Engineer: The target is a DUF6916 domain-containing protein from Chloroflexota: MLDKMTKDSFEPYVNQIFNLDLDGQGLVPLQLTSVVSHPAYSGYQRAAPEGATLRQEGFTLTFRGPTRPALPQRMYNLAHESIGKLDMIFLVPVGEDGHGRIYEAVFN

The starting antibody Fv is: VH: EVQLVQSGAEVKKPGESLKISCKGSGYTITKSLIGWVRQMPGKGLEWMGIILPAVNVIRYSPSFQGQVTISADKSISTAYLQWSSLKASDTAMYYCARSKSPDPILRFWGQGTLVTVSS VL: DIQMTQSPSSLSASVGDRVTITCRASQSVDDELNWYQQKPGKAPKLLIYAADNLESGVPSRFSGSGSGTDFTLTISSLQPEDFATYYCQQDFQLPETFGQGTKVEVK

Co-folded model of the target and the binder:
Amino acid sequence: MLDKMTKDSFEPYVNQIFNLDLDGQGLVPLQLTSVVSHPAYSGYQRAAPEGATLRQEGFTLTFRGPTRPALPQRMYNLAHESIGKLDMIFLVPVGEDGHGRIYEAVFN
Amino acid sequence: EVQLVQSGAEVKKPGESLKISCKGSGYTITKSLIGWVRQMPGKGLEWMGIILPAVNVIRYSPSFQGQVTISADKSISTAYLQWSSLKASDTAMYYCARSKSPDPILRFWGQGTLVTVSS
Amino acid sequence: DIQMTQSPSSLSASVGDRVTITCRASQSVDDELNWYQQKPGKAPKLLIYAADNLESGVPSRFSGSGSGTDFTLTISSLQPEDFATYYCQQDFQLPETFGQGTKVEVK
């Protein structure tokens, strides 16, 4: 499911909360702040591309989470009321400000 | 048991292309973070990038972005590292390594593939 | 990018010695610091993960400590098989980075 999603799968939900399950210890609210498409070099080949991969649109999700806890770089399970469960989301910390911590999930 | 088996040593000339492989057991590569690490002769370890085949994620070190291509074929549990045009400075040992979900810690390492690029 | 600096670059030691290797990060990596051992011609082997957790199958003479920017790998009583090069590595954020290595040689 997740590998078939696109920017359009997430864009309607910008500024909404995605809940991260912290190992069954509770939920950490992450606000989706942006969805940005970019050209991707797909790493997945089935049958044939000689030296070239099938081009597909990649996208980056940016989240803002609370100052605490600080989420380490990991694969996480997120959920959204409308989208449902999102397993194996690789979140990378990319910064913080006085209002929260910023994370990226990049999809190629 | 997890085992990563890399393709054999390569001797190439500048300008040639190359694709080296890292094969894992069954679903291991499809549910793992696979990293590539370079070690130039007599030098330390350099992180090149990662791929998470299950969720279509590829991230490169800035030093290697545009210099190599990381890819995978889930149907045969194989990750790849490739160059379109090799340089003598690409001479190095190349390791693949994999994590165990959910952490990104590179726990299991392939045996390495020695790539030699010389005129 | 987070730079990892190891000290010393090399050291000579005898079997039975206590060996201490340090690693400094250019900014905090919390506890997300790993230690690897590499012998000539071999792949790196994970020893310590998340600063102070001993990897399964690694002898208890190896230990890690530290958090934030300053980390230490300790070998309490050096054994003949411990002569190798040791690397620290942060996986706190991308790009992940290795220290330059510390070679532990026989005296």

Where do they meet?

Analyst: On target strands carrying Met75, Met88, Phe90 and Phe107, beside helical Leu2 and the Pro72–Gln73 loop. H: and L: mark the antibody's heavy and light chains, each numbered sequentially; unprefixed residues are the target's. All structures and effects on binding here are model predictions, untested by experiment.

Engineer: What do H:L52G and H:V55F do in CDR-H2?

Analyst: H:Leu52 rests against Met75 and Phe90, and H:Val55 against Leu2. The mutant ranks lower than the start. Phenylalanine adds Met88, but glycine holds no steady contact and the pose shifts. Stripping a side chain from that hydrophobic patch may be the cost.

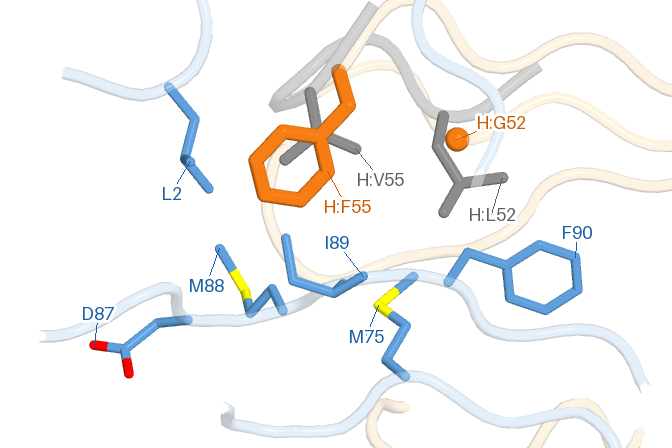
H:V55F and H:L52G near Leu2, Met75, Met88 and Phe90, with old side chains gray, new ones orange and target residues blue. These views use one predicted model apiece and draw its polar contacts as dashes; only those that persist from model to model count as bonds in the text.

Engineer: And H:A54G with L:E32Y?

Analyst: H:Ala54 touches Met88, while L:Glu32 in CDR-L1 meets Pro72 and forms a salt bridge with Arg74. Predicted affinity decreases. Glycine only grazes Asp3, and the pose moves. Tyrosine keeps Pro72 but cannot supply the negative charge that probably suits Arg74.

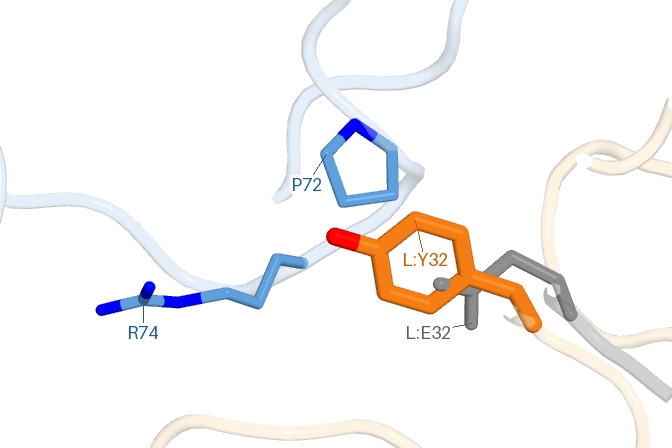
L:E32Y beside Pro72 and Arg74.

Engineer: What about L:F92W and L:Q93M in CDR-L3?

Analyst: Both original residues only brush Gln73 and Pro93, the glutamine also Val92. The pair is computed to be favorable and becomes the working design. Tryptophan lies against Leu71, Pro72 and Pro93, and methionine against Pro93 and Val94. A broader ring and a nonpolar chain seem to cover this hydrophobic surface better.

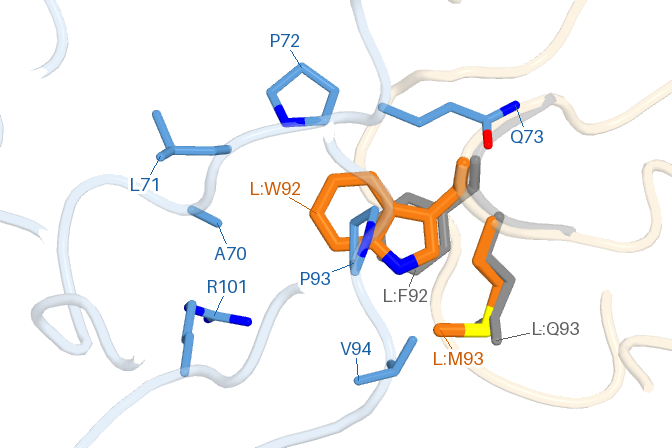
L:F92W and L:Q93M with Leu71, Pro72, Pro93 and Val94.

Engineer: How do H:V55Y and H:V57S fare?

Analyst: The valines touch Leu2 and Phe107, respectively. This mutant ranks higher, so both mutations join the working design. Tyrosine spans Leu2, Asp3, Ile89 and Phe107 and hydrogen-bonds to the Phe90 backbone, while serine bonds to the Val106 backbone. Broader packing and hydroxyls meeting exposed backbone could both contribute.

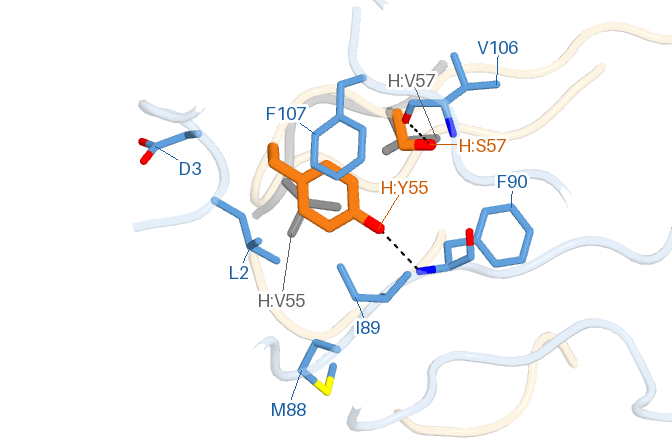
H:V55Y and H:V57S among Leu2, Phe90, Val106 and Phe107.

Engineer: Suppose H:Y55V comes with H:I58T?

Analyst: H:Tyr55 has those broad contacts, and H:Ile58 meets Asn108 through packing and a backbone hydrogen bond. Predicted affinity decreases sharply. Valine keeps Leu2 and Phe107 and gains a backbone bond to Arg55, but loses Asp3, Ile89 and Phe90. Threonine retains only the hydrogen bond. Both smaller residues leave less surface covered, a likely cause.

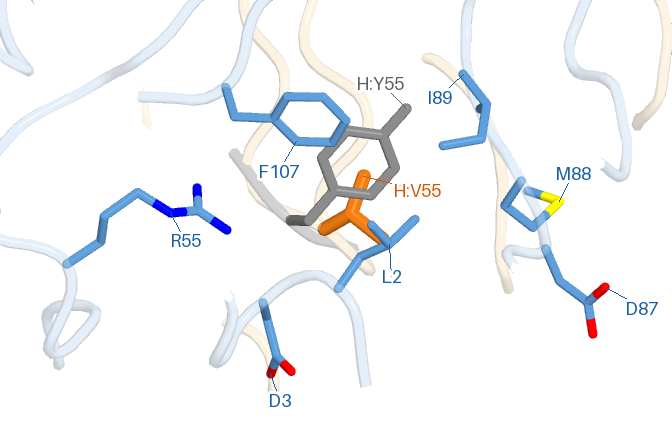
H:Y55V near Leu2, Asp3, Ile89 and Phe107.

Engineer: What happens with H:I50R and H:L52F?

Analyst: H:Ile50 sits on Phe90, and H:Leu52 on Met75. The mutant is inferior by the score. Arginine keeps Phe90 and bonds to Gln73, and phenylalanine adds Met88, though H:Leu33 loses Met75. The contacts give no clear explanation; burying a charge beside Phe90 might be costly.

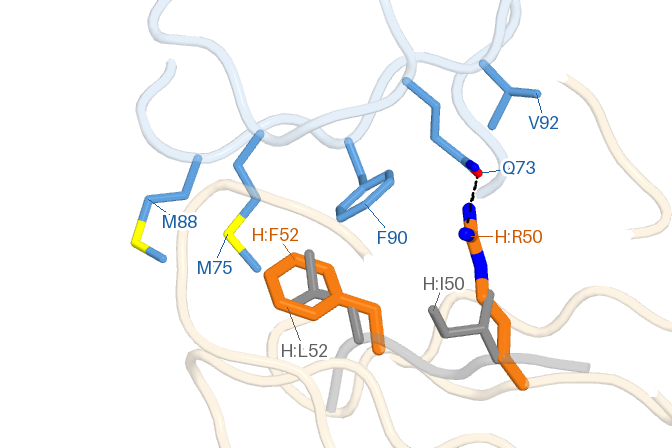
H:L52F and H:I50R with Gln73, Met75, Met88 and Phe90.

Engineer: And H:S57D together with H:P102F?

Analyst: H:Ser57 bonds to the Val106 backbone. H:Pro102, in CDR-H3, lies against Met75, and their backbones share a hydrogen bond. By the model, this mutant is far less likely to bind. It has no reliable placement, so new contacts cannot be read. Aspartate may suit the backbone poorly, or phenylalanine may crowd the site.

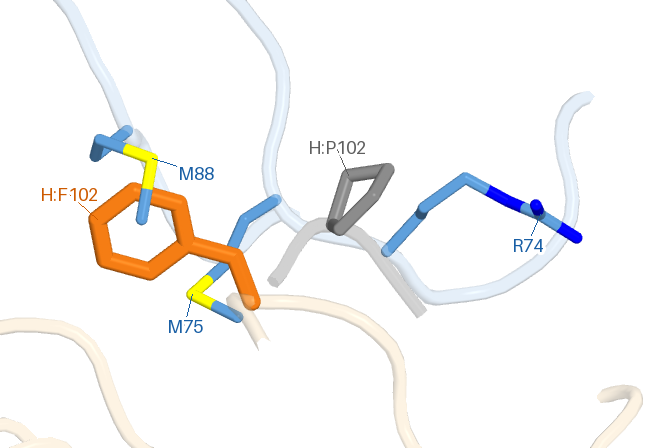
H:P102F overlaid on the earlier design's pose, near Arg74, Met75 and Met88.

Engineer: What about H:P102V and H:P104A?

Analyst: These prolines contact Met75 and Gln73, respectively. The pair is computed to be unfavorable. Both contacts persist and valine adds Met88, although L:Trp92 loses its backbone bond with Gln73. Proline restricts backbone motion, so removing both may loosen the loop.

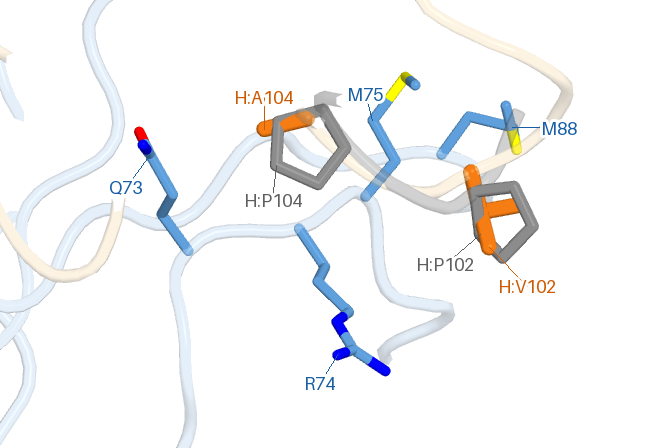
H:P102V and H:P104A beside Gln73, Met75 and Met88.

Engineer: How does H:Y55V combine with L:W92F?

Analyst: H:Tyr55 reaches from Leu2 to Phe90, while L:Trp92 covers Ala70, Leu71 and Pro72 and shares a backbone bond with Gln73. The mutant ranks far lower. Valine holds only Leu2 and Phe107, and phenylalanine skims Gln73 and Pro93. Thinner packing at two separate patches is the probable reason.

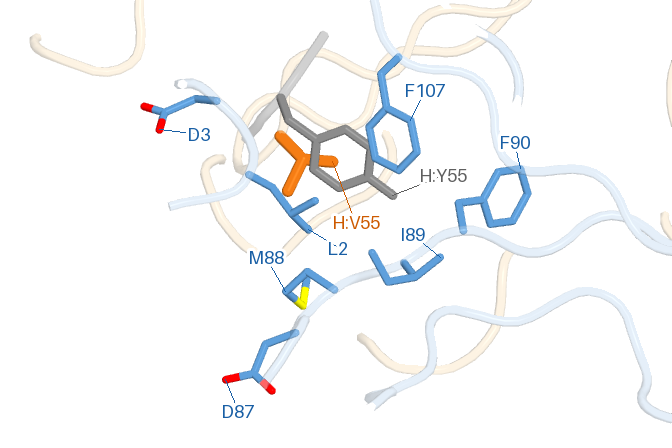
H:Y55V with Leu2, Ile89, Phe90 and Phe107.

Engineer: And H:Y55Q with H:R59Y?

Analyst: H:Tyr55 makes the same contacts, and H:Arg59 touches Val106 and forms a salt bridge with Glu104. Predicted affinity decreases greatly. Glutamine keeps Leu2 and Phe107 and hydrogen-bonds with Arg55 and Met88. The new tyrosine meets Phe90, Val92 and Val106. These contacts apparently cannot replace the lost ring, the salt bridge, or both.

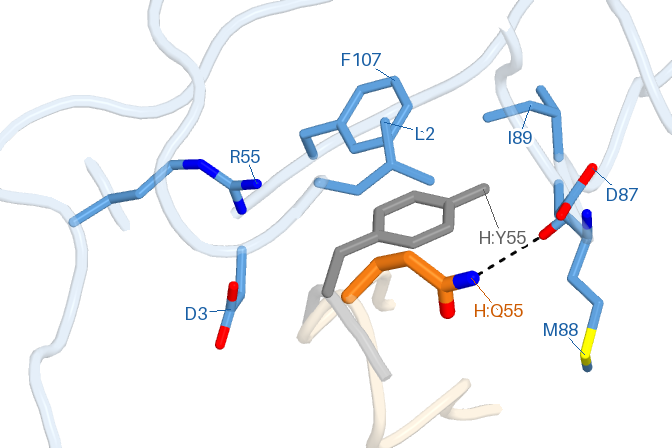
H:Y55Q near Leu2, Arg55, Met88 and Phe107.

Engineer: What do L:L94P and L:E96D do?

Analyst: L:Leu94 rests on Gln73 and Val92, and L:Glu96 hydrogen-bonds to Gln73. The mutant is superior by the score and becomes the working design. Both positions keep their partners, so direct contacts do not explain it. Proline and the shorter acid might steady CDR-L3, whose L:Met93 regains Val94.

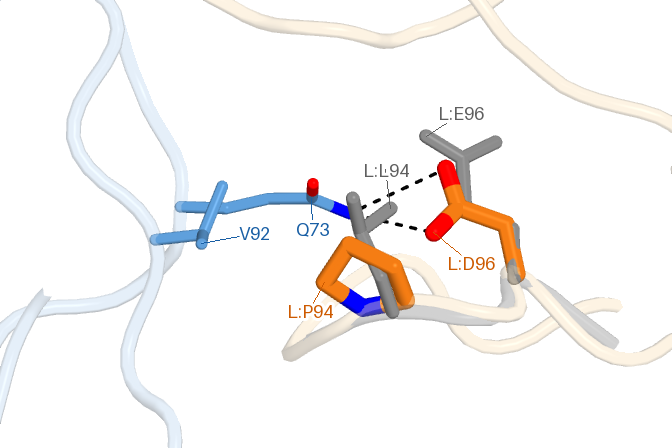
L:L94P and L:E96D beside Gln73 and Val92.

Engineer: What about H:N56S and L:P94A?

Analyst: H:Asn56 hydrogen-bonds to Tyr41 and both bonds and packs with Asn108; L:Pro94 touches Gln73 and Val92. Predicted affinity is essentially unchanged, and the working design stays. Serine keeps only the backbone pairing with Asn108, while alanine trades packing for a backbone bond to Gln73. Backbone contacts may suffice here.

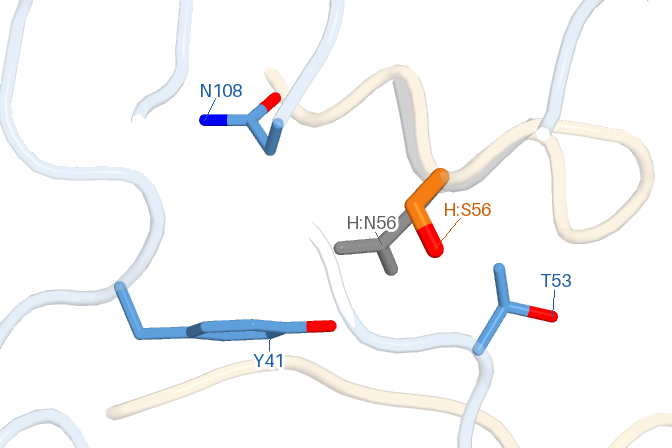
H:N56S with Tyr41 and Asn108.

Engineer: And H:Y55F with H:N56D?

Analyst: Besides its packing, H:Tyr55 now hydrogen-bonds with Arg55 and the Met88 and Phe90 backbones. H:Asn56 holds Tyr41 and Asn108. The mutant ranks about level and is not kept. Phenylalanine loses those bonds but covers Leu2, Asp3, Met88 and Phe107, and aspartate retains both partners. This suggests the ring matters more than its hydroxyl.

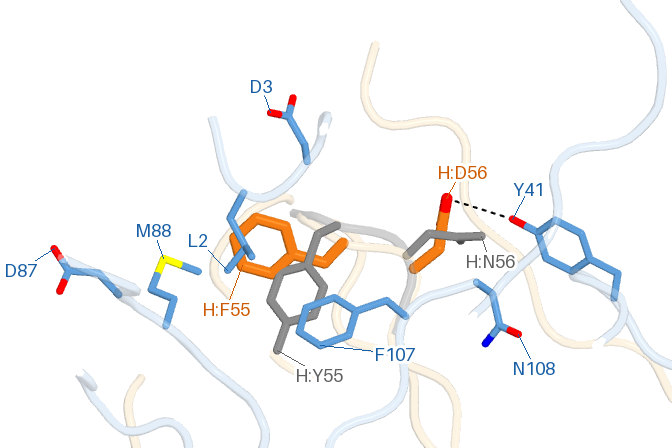
H:Y55F and H:N56D among Leu2, Tyr41, Met88, Phe107 and Asn108.

Engineer: How about H:A54H and H:P102M?

Analyst: H:Ala54 just grazes Asp3, while H:Pro102 touches Arg74 and Met75. The pair is computed to be roughly neutral, so the working design stands. Histidine stays marginal. Methionine keeps the Met75 backbone bond and packs with Met75, Tyr76 and Met88, perhaps offsetting the lost rigidity. Proline is evidently not essential there.

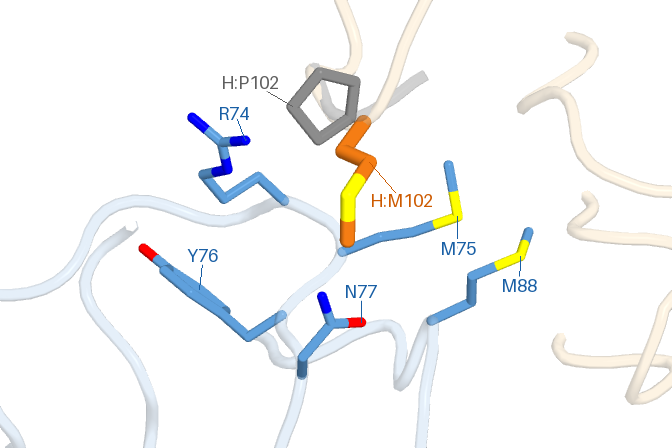
H:P102M near Arg74, Met75, Tyr76 and Met88.

Engineer: What happens with H:Y55V and H:S57V?

Analyst: H:Tyr55 packs with Leu2, Asp3, Ile89 and Phe107, and H:Ser57 bonds to the Val106 backbone. The model finds this mutant less likely to bind. Both valines make only glancing contact, probably because the first lacks reach and the second cannot hydrogen-bond through its side chain.

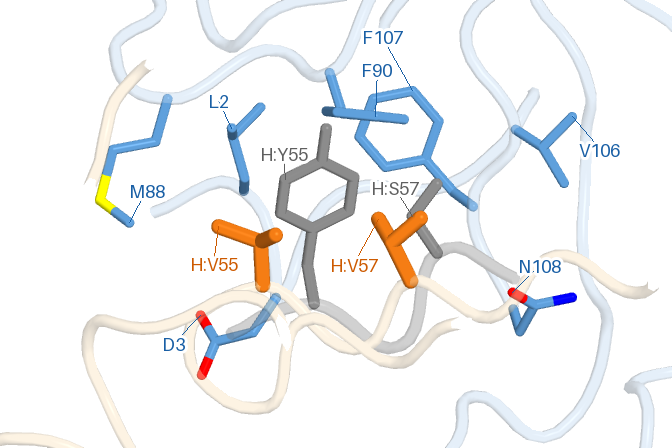
H:Y55V and H:S57V with Leu2, Phe90, Val106 and Phe107.

Engineer: Which design is best overall?

Analyst: The working design, carrying H:V55Y, H:V57S, L:F92W, L:Q93M, L:L94P and L:E96D. It ranks far higher than the start, and its predicted interface is confident: VH: EVQLVQSGAEVKKPGESLKISCKGSGYTITKSLIGWVRQMPGKGLEWMGIILPAYNSIRYSPSFQGQVTISADKSISTAYLQWSSLKASDTAMYYCARSKSPDPILRFWGQGTLVTVSS VL: DIQMTQSPSSLSASVGDRVTITCRASQSVDDELNWYQQKPGKAPKLLIYAADNLESGVPSRFSGSGSGTDFTLTISSLQPEDFATYYCQQDWMPPDTFGQGTKVEVK

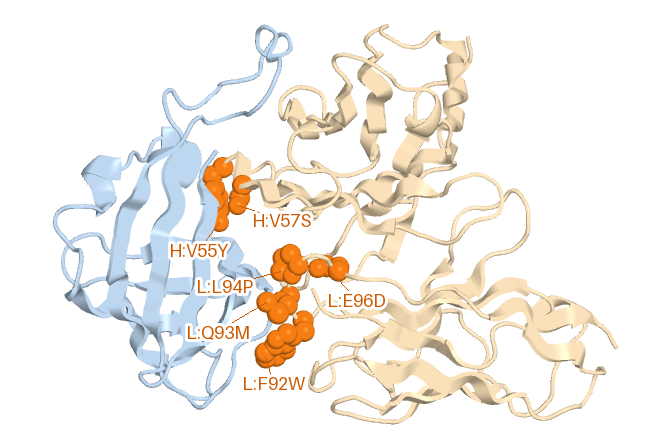
The whole final complex, with the target pale blue, the binder pale orange and side chains that differ from the start as orange spheres.

Engineer: What does this target want from a binder?

Analyst: The predictions favor an aromatic ring at H:55 against Leu2 and Phe107, with serine at H:57 facing the Val106 backbone. They favor tryptophan at L:92 and methionine at L:93 over the nonpolar surface around Pro72 and Pro93, and proline at L:94 with aspartate at L:96 beside Gln73. Aliphatic side chains at H:33, H:50 and H:52 cover Met75 and Phe90, while L:Glu32 and H:Arg59 complement Arg74 and Glu104.

Mutations come in pairs, so individual credit is uncertain. Still, the predictions argue against valine or glutamine at H:55, glycine at H:52, arginine at H:50, aspartate at H:57 combined with phenylalanine at H:102, removing either salt bridge, or replacing H:Pro102 and H:Pro104 together.